Side-chain substitutions in a nanobody modelled against a Beijerinckia response regulator

The target is a response regulator transcription factor from Beijerinckia sp. L45, possibly a single domain of the full protein.

Target sequence: MVSVVLVEDDKAVREALRFSLAIEGFDILAYDSAEAFLRDDHALLSQCLVVDQQMPGMTGIDLVAALRKRECLIPSILITTWPRQALRMRAFQAGCRAILEKPLKGNVLSDCIHAAIREARSRPA

Starting nanobody: QVQLQESGGGLVQAGGSLRLSCAASGSSGSIADLGWYRQAPGKLRELVAAIEDDGDIQYADSVKGRFTISRDNAKNTVYLQMNSLKAEDTAVYYCNALVRYGGLYLAYWGQGTQVTVSS

A model of the two together, with the target as the first chain:
């Protein structure tokens, strides 16, 4: 069972993504804020983070940066609209694995999650 | 898939110059950005300079006026001319490519090249 954290403040989007990813076989832990996720120690053991950039309080990039400061290396996928160069640079500097531009098409999110987890597991010894 | 090969690092005295180059090879996606990041011991990796496919450039404030990034699109090669080097510039410099696959961006990184500035 592949465990994934989803952080998305918009309830309709969060519920749609939770449902879609559950159909794909993922075990989803969903949060309506970065702060709510950071308070849940069990969630920090999940295999992948999917986080929306645009949120009140901590943004998706802020969350990833905070996780890296805590030495949490959870593979992190940022979802955003119109990722201009400055946003792309900040995201990857913070430690994001990938950026997915909205709207999400086909199985791109599911494929990206599987690839991120596979890459993390196959690191050279 | 994308492979990045850095060259040009080394030991140089303060006030000196080095030129880094990085060639990108591979058969995937379009390269949206090429650039350089650096990481000093005990510090987080930081952006040094990046250049977009259309020529837009971003520099870290700490290197503006001293470093110049350029790109040869025909060779998929990025260069960093580093002048007026300071001890604070000592770090491992990593070449970076951000490759776009439709709505997906992925980062590829080189192995790094050491730059050491002695005073």
């Amino acid at each position: 069972m592949v465990s994934v954290v989803l952080v998305e403040d918009d309830k309709a989007v969060r519920e749609a993504l939770r449902f879609s990813l559950a159909i794909e076989g993922f075990d989803i832990l969903a949060y309506d804020s970065a702060e709510a996720f950071l308070r849940d120690d069990h969630a920090l053991l999940s295999q992948c983070l999917v986080v929306d950039q645009q949120m009140p309080g901590m943004t998706g990039i802020d969350l990833v940066a905070a996780l890296r400061k805590r030495e949490c290396l959870i593979p992190s996928i940022l979802i955003t609209t119109w990722p201009r160069q400055a946003l792309r640079m900040r995201a990857f500097q913070a430690g994001c694995r990938a950026i997915l531009e909205k709207p999400l098409k086909g199985n791109v999110l599911s494929d990206c999650i599987h690839a991120a987890i596979r890459e993390a597991r196959s690191r050279p010894a | 898939q994308v492979q990045l090969q850095e060259s040009g690092g080394g030991l140089v005295q303060a006030g000196g110059s080095l030129r880094l180059s990085c060639a990108a090879s591979g058969s995937s996606g379009s390269i949206a950005d090429l650039g350089w990041y650096r990481q000093a011991p005990g510090k987080l990796r930081e952006l040094v300079a990046a250049i977009e496919d259309d020529g837009d450039i971003q520099y870290a404030d700490s290197v503006k006026g001293r470093f110049t990034i350029s790109r040869d699109n025909a060779k998929n090669t990025v260069y960093l001319q580093m002048n007026s080097l300071k001890a604070e510039d000592t770090a491992v410099y990593y070449c970076n490519a951000l490759v776009r696959y439709g709505g997906l961006y992925l980062a590829y990184w080189g192995q790094g090249t050491q730059v050491t500035v002695s005073s």

Numbering is sequential along each chain, without an antibody scheme. The target's site centres on a helix bearing Gln85, Arg88, Met89, Phe92 and Gln93, and on a neighbouring strand running from Ala98 to Glu101. Nothing here is measured: the structures are predicted, and every effect on binding is a computed judgement of the modelled interface. Each mutant is compared with its parent, the best design up to that point.

1. The first mutant combines Ala32→Ser, Asp33→Glu, Tyr105→Phe and Leu106→Ile. On the target, Ala32 grazes Arg88, while Asp33 forms a salt bridge with it, hydrogen-bonds to Gln85 and contacts Met89. Tyr105 lies against target Pro83, Arg88, Phe92 and Ile99, and Leu106 against Ala98. Provided all four substitutions are present, the binder's hold is predicted to loosen greatly, so the parent stays. Glu33 and Ile106 make only glancing contacts, and Phe105 no longer rests on target Phe92. The lost salt bridge may matter, but no single substitution can be blamed.

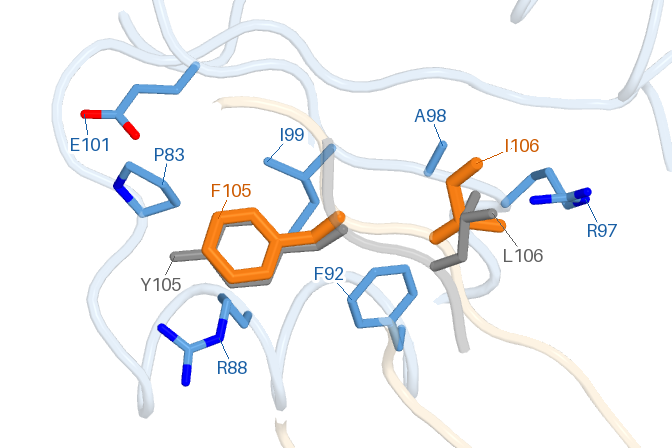
Tyr105→Phe and Leu106→Ile near target Arg88, Phe92 and Ala98, with old side chains in gray, new ones in orange and target residues in blue. Here and below, any dashes link polar atoms that lie close in one sampled model; a bond that most other predictions lack is treated as absent in the text.

2. Glu52→Arg, Arg100→Met, Leu104→Pro and Tyr105→Thr come together. Glu52 and Arg100 pair with target Arg88 and Glu101 respectively, Leu104 contacts target Leu100, and Tyr105 spans helix and strand. The set seems to diminish predicted affinity sharply and is dropped. No reliable bound arrangement emerges. Charge repulsion, a proline-constrained backbone and the missing aromatic ring are all plausible causes.

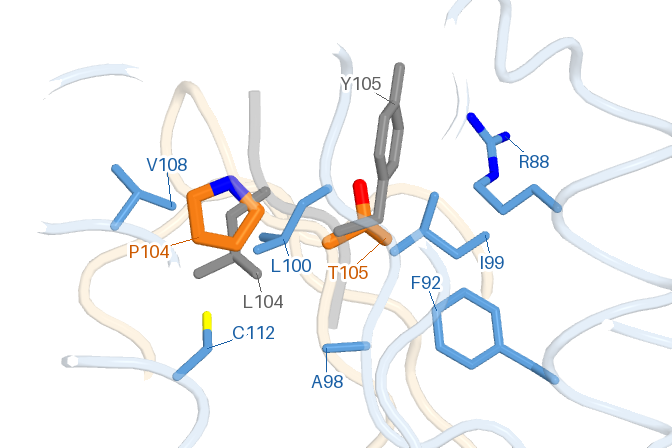
Tyr105→Thr and Leu104→Pro with target Phe92, Ile99 and Leu100.

3. Glu52→Asp shortens a CDR2 acid that touches target Gln85 and pairs with Arg88. Predicted engagement of the target intensifies, and this mutant becomes the parent. Asp52 still touches Gln85 but gives up the salt bridge, and binder Asp33 loses its hydrogen bond to Gln85. These losses do not explain the gain, though they suggest that Arg88 can do without this particular partner.

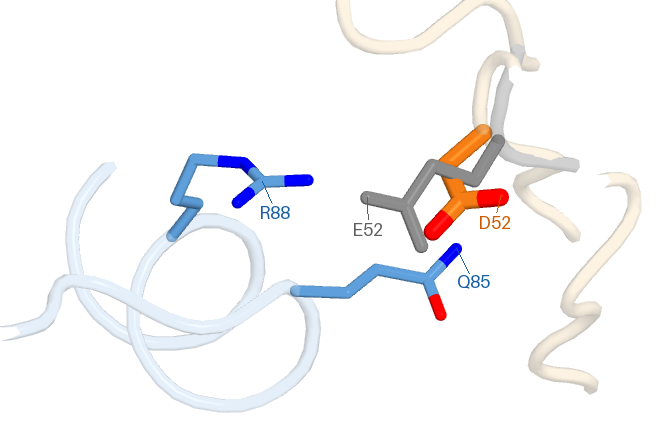
Glu52→Asp beside target Gln85 and Arg88.

4. Gly103→Ser adds a side chain where the CDR3 backbone hydrogen-bonds to that of target Glu101. With serine present, the modelled hold stays about the same, and the parent is retained. The bond survives and the serine leans on Glu101. A main-chain interaction probably depends little on the side chain here.

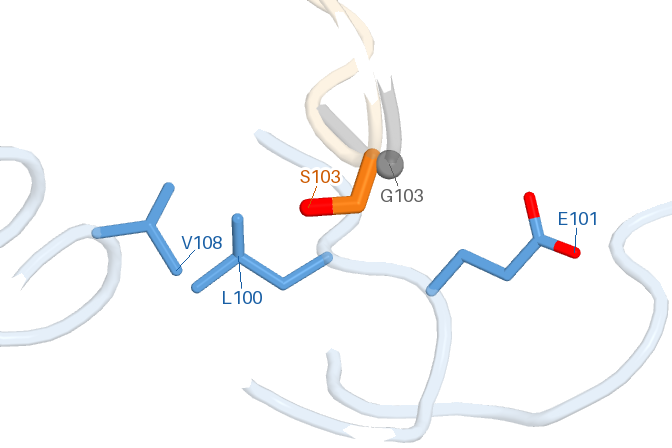
Gly103→Ser near target Leu100 and Glu101.

5. Ala107→Gly removes a methyl group that rests on target Phe92. The substitution seems to enhance predicted affinity and is carried forward. Gly107 now hydrogen-bonds to target Arg97, including a link between the two backbones, and binder Tyr37 bonds to the backbone of Met89. In exchange, binder Arg45 loses its bond to Gln93, and Tyr105 its contact with Phe92. Glycine's small size and flexibility may let CDR3 settle closer to the target's main chain.

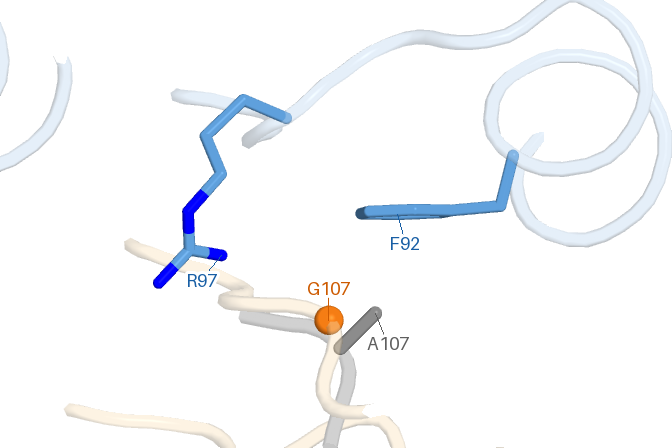
Ala107→Gly beside target Phe92 and Arg97.

6. Asp33→Leu replaces the CDR1 acid that pairs with target Arg88 and touches Met89. Computed engagement wanes markedly, and the mutant is set aside. Leucine keeps the Met89 contact but cannot form the salt bridge, and binder Tyr37, Leu47 and Asp56 lose hydrogen bonds to the target helix. With position 52 already withdrawn, this parent probably relies on Asp33 to balance the charge of Arg88.

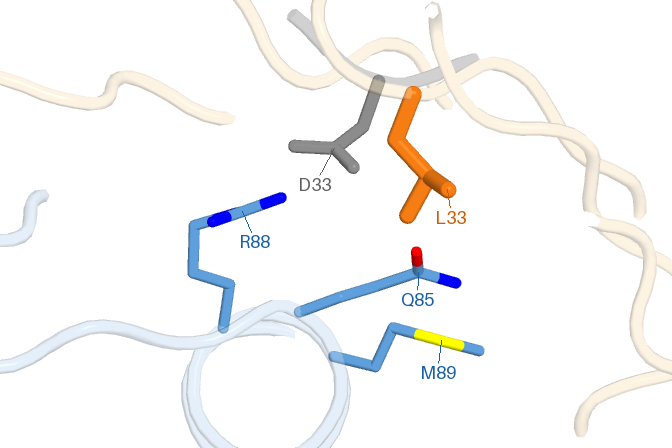
Asp33→Leu facing target Gln85, Arg88 and Met89.

7. Gln58→Thr alters a CDR2 residue lying against target Met89. With threonine in place, the hold is expected to loosen, so glutamine stays. Thr58 merely brushes target Gln85, and binder Tyr37 loses its bond to Met89. The short, branched side chain apparently lacks the reach to cover the methionine.

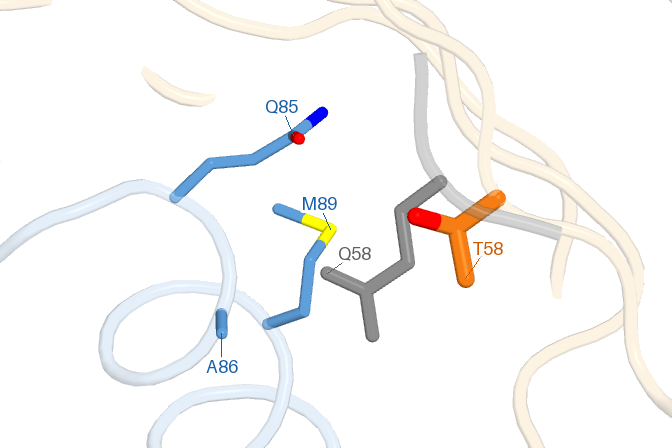
Gln58→Thr near target Gln85, Ala86 and Met89.

8. Asp33→Pro again exchanges the acid that contacts target Arg88 and Met89. It seems to diminish predicted affinity severely and is not kept. Pro33 only skims target Gln85, and binder Tyr37, Leu47 and Ala50 lose contacts with the helix. Binder Asp53 takes up a salt bridge to Arg88 without rescuing the mutant. The placement of the acid may therefore matter, and proline may also strain CDR1.

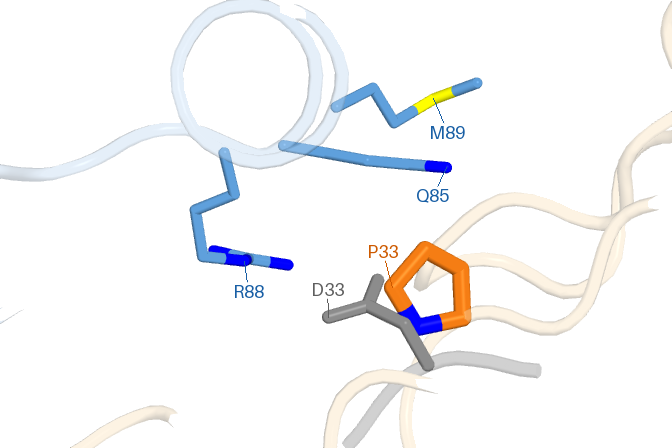
Asp33→Pro with target Gln85, Arg88 and Met89.

9. Leu106→Gln changes a residue now only lightly touching target Phe92, Arg97 and Ala98. Engagement wanes in the prediction, and the parent stands. Gln106 makes similarly faint contacts, with target Glu119 in place of Ala98. The contacts say little, but a polar amide may suit the nonpolar surface around Ala98 less well than leucine.

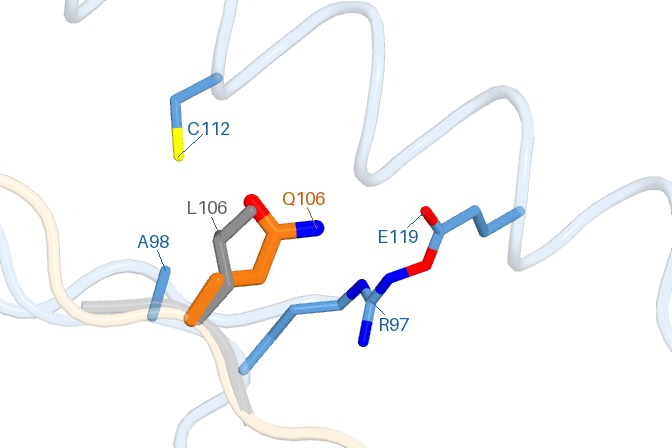
Leu106→Gln among target Arg97, Ala98, Cys112 and Glu119.

10. Ala50→Gly, Gly103→Thr, Leu106→Phe and Gly107→Ile are combined. Ala50 contacts target Met89, Leu106 grazes the start of the strand, and the two glycines hydrogen-bond to target Glu101 and Arg97. Provided all four are present, the modelled hold loosens, and none is adopted. Phe106 spreads across target Ala98, Cys112, Ala115 and Ala116, while Thr103 and Ile107 keep the bonds between backbones. However, binder Gly50, Tyr37 and Leu98 all weaken or lose contact with Met89. That may outweigh the new packing, although the substitutions cannot be separated.

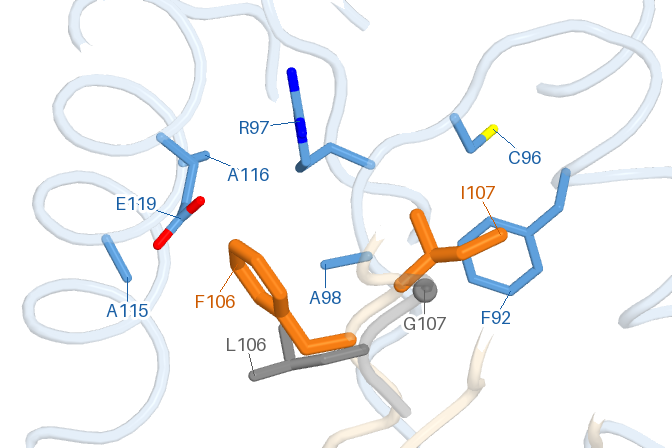
Leu106→Phe and Gly107→Ile near target Phe92, Arg97, Ala98 and Ala115.

11. Arg100→Lys keeps the positive charge of a residue paired with target Glu101. It seems to leave predicted affinity essentially intact, and the parent continues unchanged. Lys100 finds no persistent partner on the target, which suggests that the original salt bridge contributes little.

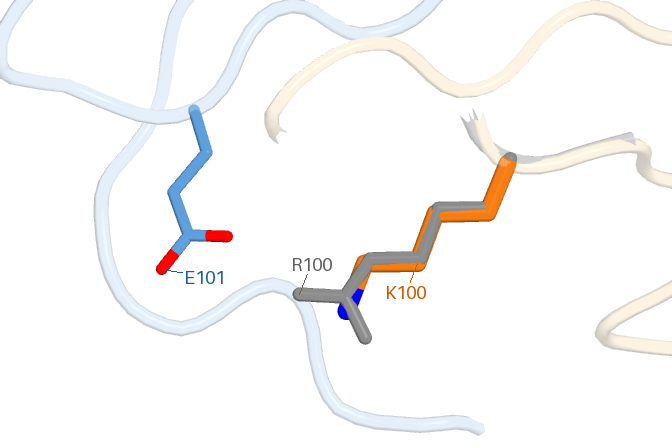
Arg100→Lys with target Glu101.

12. Gly107→Thr introduces a branched side chain where the binder hydrogen-bonds to target Arg97. Predicted engagement falls steeply, so glycine remains. Thr107 and binder Tyr105 both rest on target Phe92, but the Arg97 bonds vanish, as do those from binder Tyr37 and Leu47 to the helix. Added bulk probably shifts the fit, although the bond retained by Ile107 in mutant 10 shows that size alone need not break the backbone pairing.

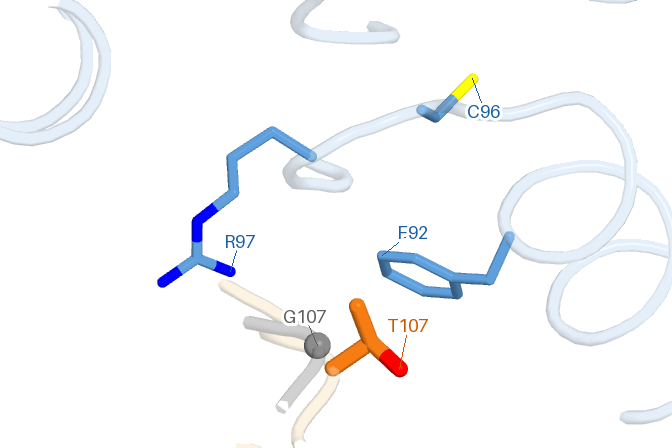
Gly107→Thr beside target Phe92, Cys96 and Arg97.

13. Asp33→Leu, Ile57→Pro, Leu98→Glu and Gly103→Ser are made together. On the target, Asp33 pairs with Arg88, Ile57 brushes Gln85, Leu98 lies against Arg88, Met89 and Phe92, and Gly103 bonds to Glu101. With this set present, the hold is predicted to tighten, and the mutant becomes the parent. Glu98 forms a salt bridge with Arg88 while still touching Phe92, Leu33 covers Gln85 and Met89, Ser103 keeps the backbone bond, and Pro57 makes no lasting contact. Binder Arg45 and Gln58 gain hydrogen bonds to the helix, while Tyr37 and Leu47 lose theirs. Since Asp33→Leu alone is very unfavorable, Glu98 plausibly takes over the charge pairing and frees position 33 for nonpolar packing, though no mutant isolates its effect.

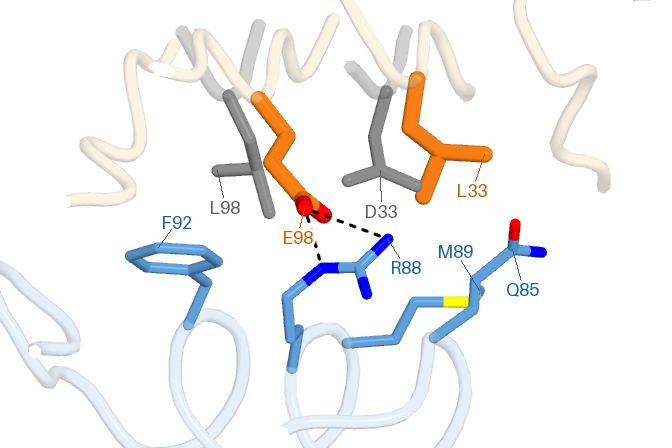
Leu98→Glu and Asp33→Leu facing target Gln85, Arg88, Met89 and Phe92.

14. Ser103→Lys lengthens the residue whose backbone bonds to target Glu101. It seems to leave computed affinity much as it was, and serine is retained. Lys103 preserves the bond and lies against Glu101, but also approaches the like-charged target Lys105. These effects may cancel, or the side chain may simply matter little.

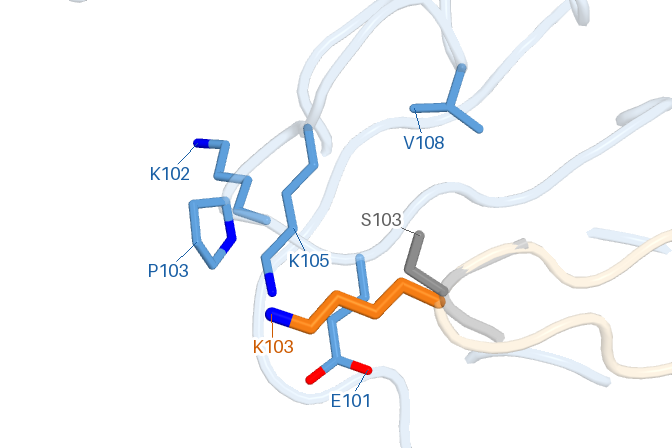
Ser103→Lys near target Glu101 and Lys105.

15. Leu33→Ile, Glu98→Pro, Tyr105→Val and Leu106→Asn are combined. Leu33 covers target Gln85 and Met89, Glu98 pairs with Arg88, Tyr105 spans helix and strand, and Leu106 rests on Arg97 and Ala98. Predicted engagement wanes drastically, and the parent is kept. The complex cannot be placed with confidence. Removing both the acid and the aromatic ring is a likely cause, but individual contributions are unknown.

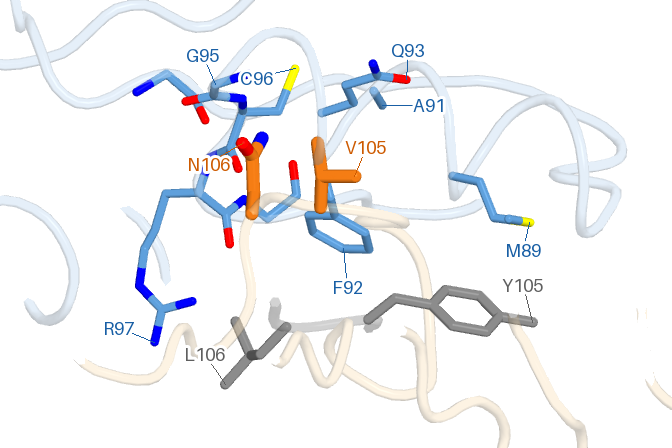
Tyr105→Val and Leu106→Asn laid onto the parent's pose, near target Phe92, Arg97 and Ala98.

The best design overall is mutant 13, which differs from the start by Asp33→Leu, Glu52→Asp, Ile57→Pro, Leu98→Glu, Gly103→Ser and Ala107→Gly. Its interface is modelled with confidence, and its predicted binding is far better than that of the starting nanobody.

Final sequence: QVQLQESGGGLVQAGGSLRLSCAASGSSGSIALLGWYRQAPGKLRELVAAIDDDGDPQYADSVKGRFTISRDNAKNTVYLQMNSLKAEDTAVYYCNAEVRYGSLYLGYWGQGTQVTVSS

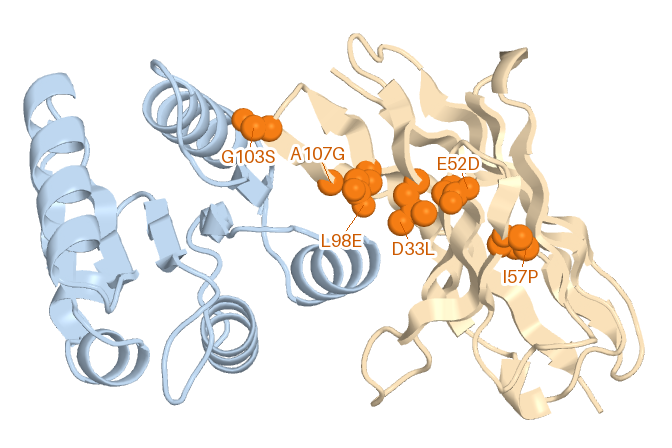
The final complex, with the target in pale blue, the binder in pale orange and side chains that differ from the start as orange spheres.

On the target helix, the predictions favor a well-placed acid against Arg88, supplied by binder Asp33 or, in the best design, Glu98. They also favor covering target Met89 with binder Leu47, the long side chain of Gln58 and, once the acid is supplied elsewhere, Leu33. Framework residues Tyr37, Arg45 and Trp109 complete the contact at target Phe92 and Gln93.

Along the target strand, the predictions favor CDR3 backbone hydrogen bonds, from Ser103 to Glu101, Tyr105 to Ile99 and Gly107 to Arg97. Between them, nonpolar Leu104 and Leu106 cover target Leu100 and Ala98. The ring of Tyr105 appears central, although it is never substituted alone. Binder position 103 tolerates glycine, serine or lysine, and position 100 either arginine or lysine. The changes to avoid, by these predictions, are removing the acid at 33 without a well-placed replacement, shortening Gln58, making position 106 polar and adding bulk at 107.